Client: The target is an Hpt domain-containing protein from Eggerthellaceae.

Target sequence: MTTLEQAYHELGCDYEGVTNRLMGDALIARFVGKFFEDESFAKLGEALAAQDVKAAFMAAHTLKGVCQNLGLDNLYAPSSELTEVLRAGSLEGADELYAKVAAEYRKTKEVLTPCLQ

Starting minibinder: MTKNELAIAVLRGLLSMVAPSEKEAHRVAREFIERLQKGEKVSLEEFKELLKLATVPSFLKEVWVEEWEKILKSN

This is the structural model for those sequences.
């Protein structure tokens, strides 16, 4: 079992699914590294703090799509739920959903970062 | 794997990131796959034009461009 496979399993994510789509660990690691360097998560937090629903929606929607593409199911689920609240133009419940997204983002980054060579 | 087989695998990987509603991107990618299966070539510029049709975040597109470049440079 590879280090990346172990990390995906620890996160409860579908390693086989992402490998079937992205051909192996090297490419997956490349995409995951770019994701952690990207500003989408930071922009989500900033937009919510500013109560800018439109900007928050755009950031959450991007984050959701990336999580789906990379098989990050643990992060995808709360990101998708948050996206739908923001799509409706609402901030109702957004802080609780953001807390879930943030917790899973930090956990995902902690577990996966050592796998990125 | 041949260069064309690798290119087809990359195109299929890219399509997994492209929503089914993005019909033009899917159509163009399938056309490229058919050309590659016939032994034809797909240039980097053609691949970049496909990427413009897809609503994939730019930072992910960078990885796809690098993969295509590696295929074109391989022997």
């Amino acid at each position: 079992m590879t280090t990346l496979e172990q990390a995906y399993h620890e996160l409860g994510c579908d390693y086989e699914g992402v490998t079937n789509r992205l051909m192996g660990d090297a490419l997956i690691a490349r995409f995951v590294g770019k994701f952690f360097e990207d500003e989408s998560f930071a922009k989500l937090g900033e937009a919510l703090a500013a109560q800018d629903v439109k900007a928050a929606f755009m950031a959450a929607h991007t984050l959701k799509g990336v999580c789906q593409n990379l098989g990050l199911d643990n992060l995808y689920a709360p990101s998708s739920e948050l996206t739908e609240v923001l799509r409706a133009g609402s901030l109702e419940g957004a802080d609780e959903l953001y807390a879930k997204v943030a917790a899973e983002y930090r956990k995902t980054k902690e577990v996966l970062t050592p796998c990125l060579q | 794997m041949t260069k064309n087989e690798l290119a087809i695998a990359v195109l299929r990987g890219l399509l997994s990131m492209v929503a089914p509603s993005e019909k033009e991107a899917h159509r163009v990618a399938r056309e490229f796959i058919e050309r590659l299966q016939k032994g034809e070539k797909v240039s980097l510029e053609e691949f970049k034009e496909l990427l413009k049709l897809a609503t994939v975040p730019s930072f992910l597109k960078e990885v796809w461009v690098e993969e295509w470049e590696k295929i074109l440079k391989s022997n």

Consultant: All structures and binding outcomes here are computed, not measured.

Client: What does the binder edit p.Phe59Ser do?

Consultant: Predicted affinity falls sharply. In helix 4, Phe59 rests against target Lys34, Phe35, Asp38 and Val66. Serine reaches only Asp38, and its hydrogen bond there probably cannot replace the ring's broad packing.

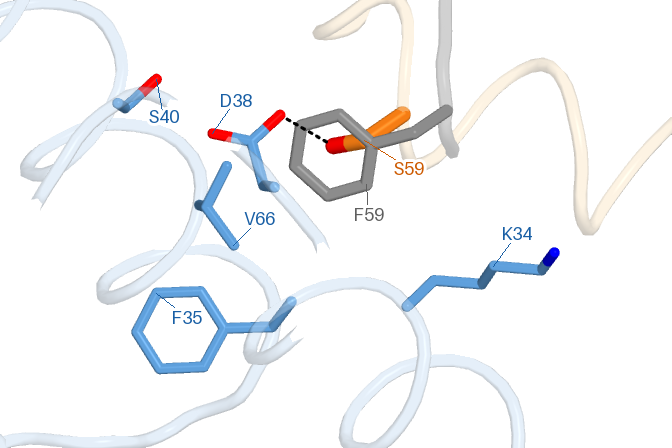
Binder edit p.Phe59Ser, old side chain gray and new orange, with target Lys34, Phe35, Asp38 and Val66 in blue. The close-ups each come from a single predicted structure, whose polar contacts are dashed; the description keeps to bonds found in a majority of the models.

Client: And p.Met17Ile/p.Phe59Val/p.Glu62Pro?

Consultant: The combination is predicted to destabilize the complex greatly. Originally, Met17 in helix 1 contacts target Leu22, Phe31 and Asn69, while Glu62 forms a salt bridge with target Lys34. The variant has no reliable placement. Proline removes that charge and may distort helix 4, but any of these edits could be responsible.

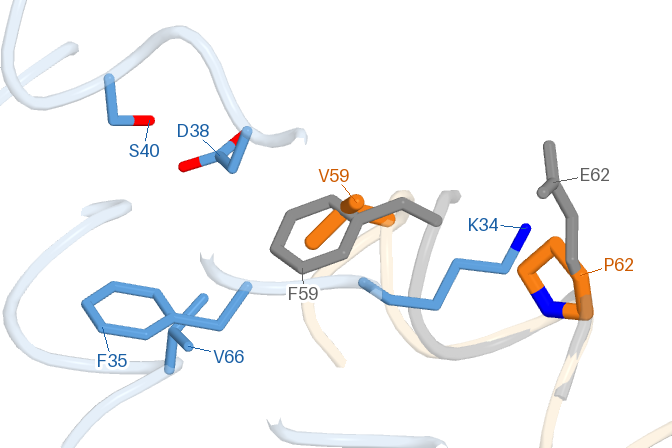
Edits p.Phe59Val/p.Glu62Pro with target Lys34, Phe35, Asp38 and Val66.

Client: How does p.Ala9Phe/p.Leu60Phe/p.Glu67Arg fare?

Consultant: Predicted affinity falls steeply. Binder Ala9, Leu60 and Glu67 touch target Met23, Phe31 and Leu27, respectively; their replacements' contacts are uncertain. Added bulk or the charge reversal might interfere.

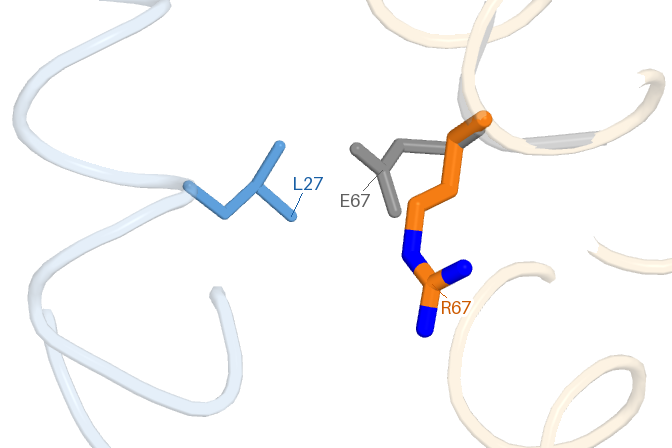
Edit p.Glu67Arg, overlaid on the earlier design's pose, with target Leu27.

Client: What about p.Ala9Trp/p.Met17Leu/p.Val63Phe?

Consultant: This is predicted to destabilize the complex severely. Val63 in helix 4 nestles among target Arg30, Phe31 and Lys34, where a ring may not fit. Without a dependable structure or separate edits, that remains a guess.

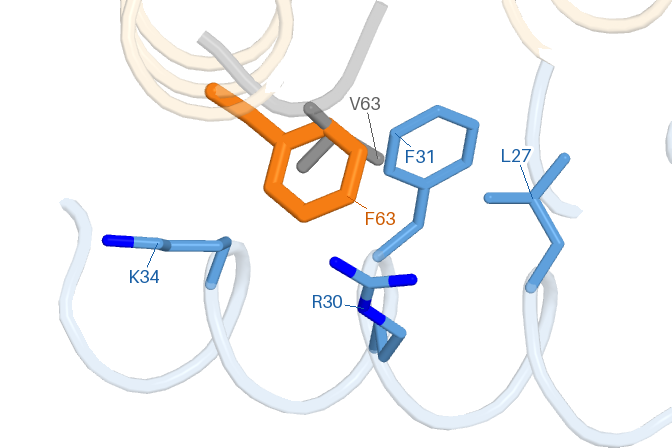
Edit p.Val63Phe with target Leu27, Arg30, Phe31 and Lys34.

Client: And p.Arg27Lys?

Consultant: Predicted affinity rises, and Lys27 enters the working design. Neither positive side chain at this helix 2 position consistently touches the target, so contacts do not explain the gain.

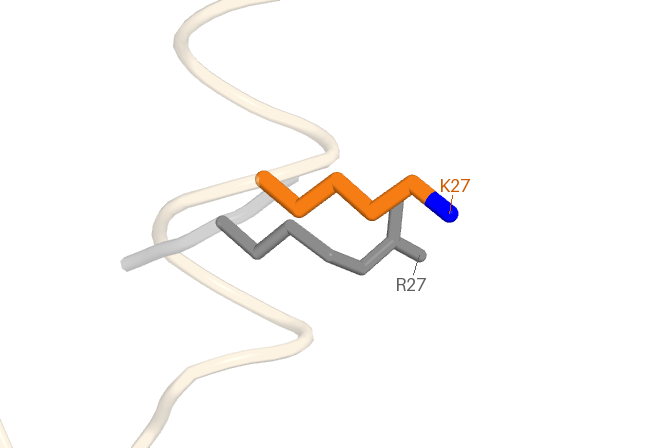
Edit p.Arg27Lys, with no target residue near enough to draw.

Client: What happens with p.Glu66Trp?

Consultant: It is predicted to destabilize the complex strongly. Glu66 in helix 4 forms a salt bridge with target Arg30. The variant's placement is unclear, but bulky, neutral tryptophan cannot supply that charge pairing, a likely cause.

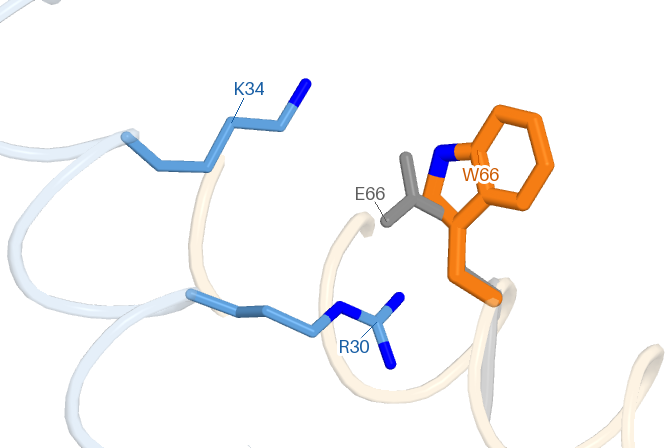
Edit p.Glu66Trp, overlaid on the earlier pose, with target Arg30 and Lys34.

Client: And p.Phe59Leu/p.Glu66Tyr/p.Glu67Asp?

Consultant: There is a large fall in predicted affinity. In the working design, Glu66 and Glu67 both pair with target Arg30. Tyrosine removes a charge, aspartate shortens the reach and leucine lacks Phe59's ring. Each may contribute, though no trustworthy arrangement emerges.

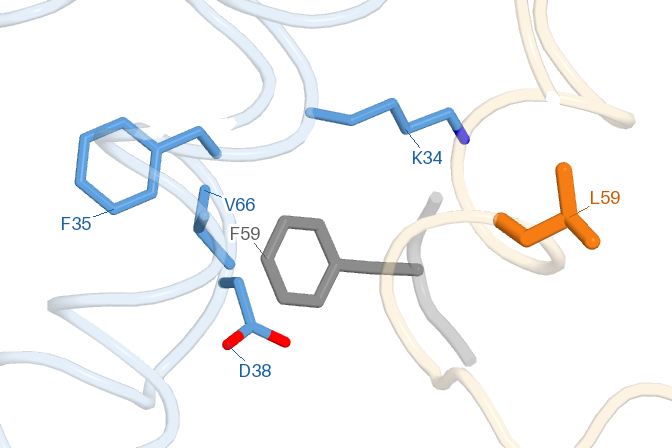
Edit p.Phe59Leu, overlaid on the earlier pose, with target Lys34, Phe35, Asp38 and Val66.

Client: What does p.Val10Glu do?

Consultant: Predicted affinity falls a long way. Val10 in helix 1 only grazes target Met23, and the variant cannot be placed reliably. A charge may be poorly tolerated beside that nonpolar side chain.

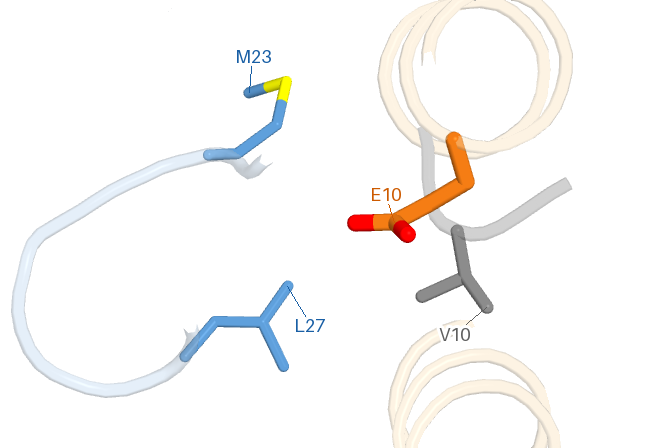
Edit p.Val10Glu with target Met23 and Leu27.

Client: And p.Val10Ala?

Consultant: This edit is predicted to stabilize the complex and joins Lys27 in the working design. Alanine, like valine, just brushes target Met23, so contacts offer little explanation. The position may prefer something small and uncharged.

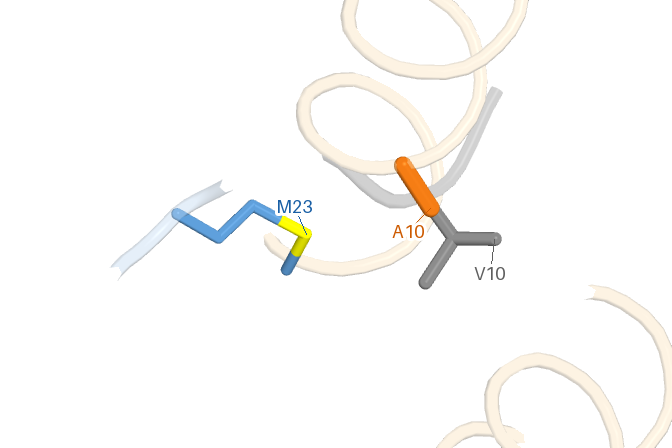
Edit p.Val10Ala with target Met23.

Client: How about p.Phe59Met?

Consultant: Predicted affinity falls. Methionine retains target Lys34, Asp38 and Val66 but loses Phe35. Binder Pro57 and Leu60 gain contact with target Val66, and Leu60 with Asn69 too. A flexible nonpolar chain seems only a partial substitute for the ring.

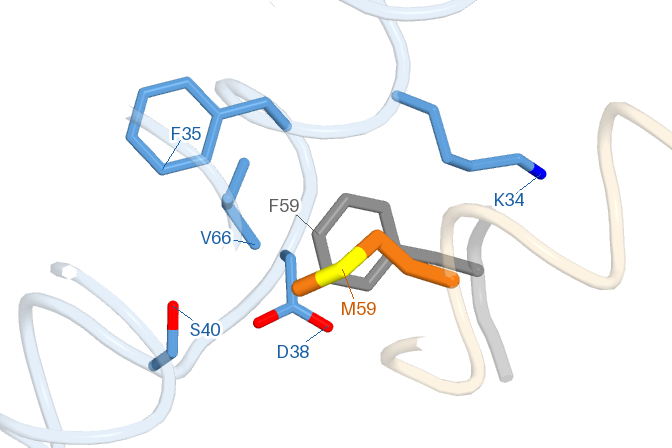
Edit p.Phe59Met with target Lys34, Phe35, Asp38 and Val66.

Client: And p.Met17Asn?

Consultant: It is predicted to destabilize the complex greatly. Met17 lies against target Leu22, Phe31 and Asn69. Shorter, polar asparagine probably suits this largely hydrophobic patch poorly, although its own contacts are unresolved.

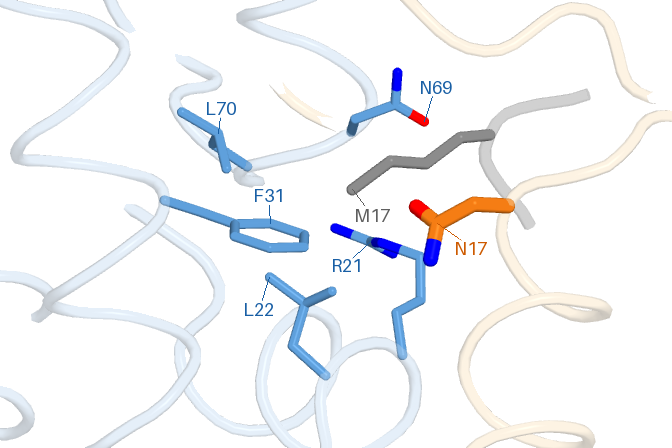
Edit p.Met17Asn with target Leu22, Phe31 and Asn69.

Client: How does the trial of p.Phe59Val/p.Glu67Tyr/p.Lys70Tyr go?

Consultant: Predicted affinity falls heavily. Val59 keeps target Lys34 and Asp38 but loses Phe35 and Val66, while binder Pro57 and Leu60 gain the same contacts as with Met59. Tyr67 still meets target Leu27, and binder position 70 makes no lasting contact either way. Losing the ring at 59 or the charge at 67 could matter.

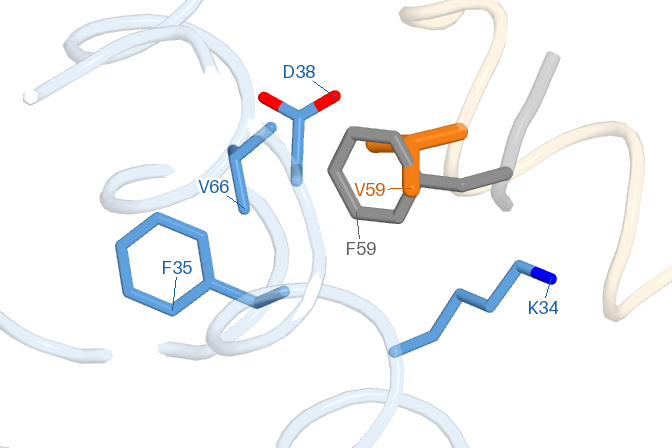
Edit p.Phe59Val with target Lys34, Phe35, Asp38 and Val66.

Client: And p.Leu6Gln/p.Phe59Ile/p.Leu60Lys?

Consultant: Together they are predicted to destabilize the complex severely. Leu6 skims target Met23 and Leu60 contacts target Phe31; the new geometry is uncertain. Besides the missing Phe59 ring, lysine might be unwelcome near the target's positive Arg30 and Lys34, but the effects cannot be separated.

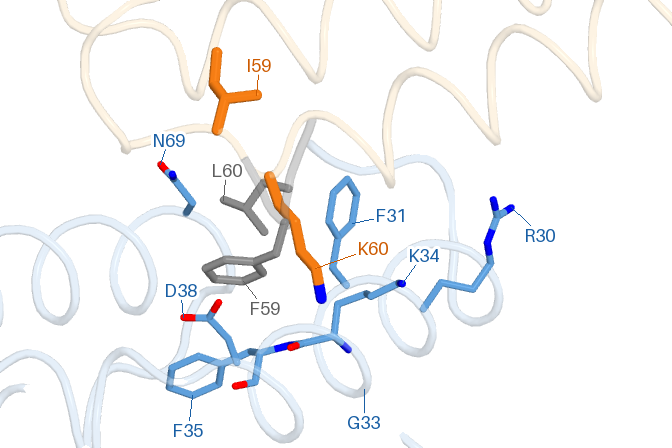
Edits p.Phe59Ile/p.Leu60Lys, overlaid on the earlier pose, with target Arg30, Phe31, Lys34 and Phe35.

Client: What about p.Ala9Met?

Consultant: Predicted affinity is essentially unchanged, so the working design keeps Ala9. Both side chains contact target Met23 from helix 1, and the extra length apparently adds little.

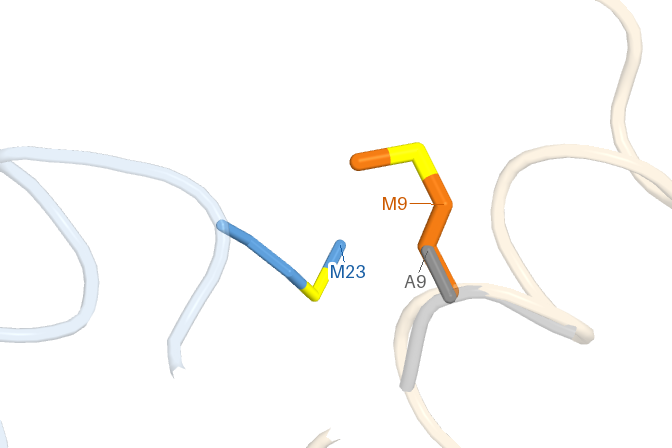
Edit p.Ala9Met with target Met23.

Client: And p.Glu67Ala?

Consultant: Predicted affinity falls sharply. Glu67 leans on target Leu27, which alanine scarcely reaches. Lost packing may matter, as may lost attraction to target Arg30, although that salt bridge appears only in an earlier working design.

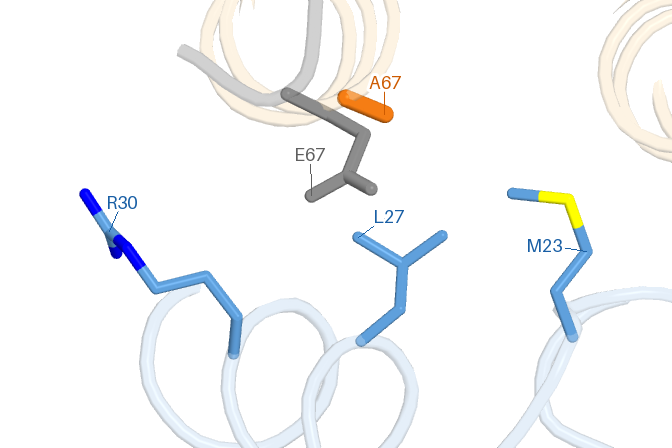
Edit p.Glu67Ala with target Met23, Leu27 and Arg30.

Client: What does p.Val18Ile/p.Ser43Thr/p.Glu67Phe do?

Consultant: The set is predicted to destabilize the complex strongly. Loop positions 18 and 43 have no consistent target contact before or after. Phe67 keeps target Leu27 and, along with binder Trp64, gains Met23. These added contacts do not explain the loss; the missing negative charge might, though the loop edits cannot be excluded.

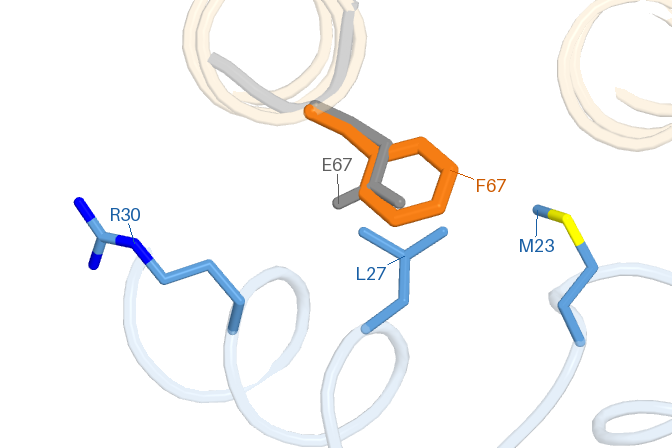
Edit p.Glu67Phe with target Met23, Leu27 and Arg30.

Client: And p.Lys27Arg/p.Val56Leu/p.Leu60Glu?

Consultant: Predicted affinity rises, and this becomes the working design. Glu60 in helix 4 preserves leucine's contact with target Phe31 and adds a hydrogen bond to Asn69. Loop residue Leu56 lightly touches that same asparagine, whereas valine has no regular contact. Binder position 27 returns to arginine, still without a steady target partner. The hydrogen bond plausibly helps, but no trial isolates it.

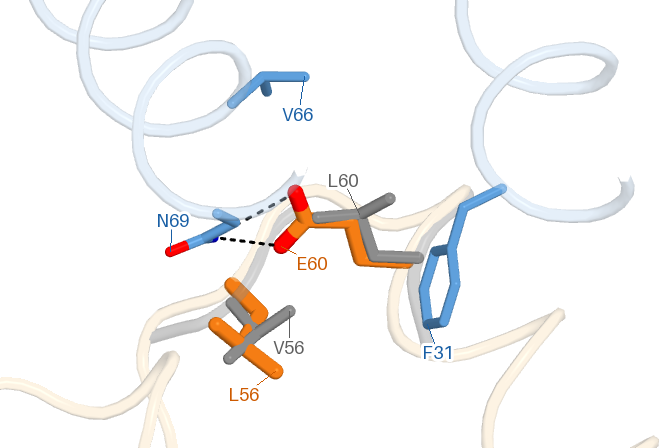
Edits p.Val56Leu/p.Leu60Glu with target Phe31, Val66 and Asn69.

Client: Which design ranks highest overall?

Consultant: That one, which differs from the start by p.Val10Ala/p.Val56Leu/p.Leu60Glu. Its predicted affinity is far above the start's, and its interface is modelled with confidence.

Its sequence: MTKNELAIAALRGLLSMVAPSEKEAHRVAREFIERLQKGEKVSLEEFKELLKLATLPSFEKEVWVEEWEKILKSN

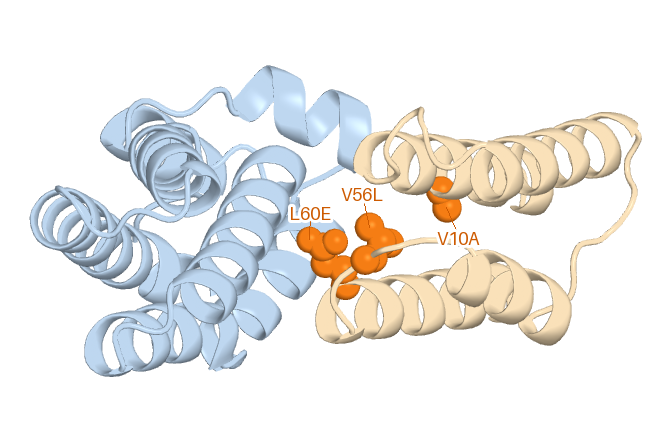
The whole final complex, target pale blue and binder pale orange, with side chains that differ from the start as orange spheres.

Client: What does this target want from a binder?

Consultant: The predictions favor a hydrophobic center: aromatic Phe59 against target Phe35 and Val66, and long, nonpolar Met17 against target Leu22 and Phe31. Binder Val63 and Trp64 also cover Phe31, and Ser16 meets target Arg21, though none is edited alone.

Around that center they favor glutamates: Glu62 for target Lys34, Glu66 for Arg30, Glu67 beside Leu27 and, tentatively, Glu60 for Asn69. Near target Met23, alanine suits binder position 10, while position 9 accepts alanine or methionine. The predictions argue against replacing the ring at 59, putting a short polar residue at 17, adding a negative charge at 10, or giving up the glutamates at 66 and 67.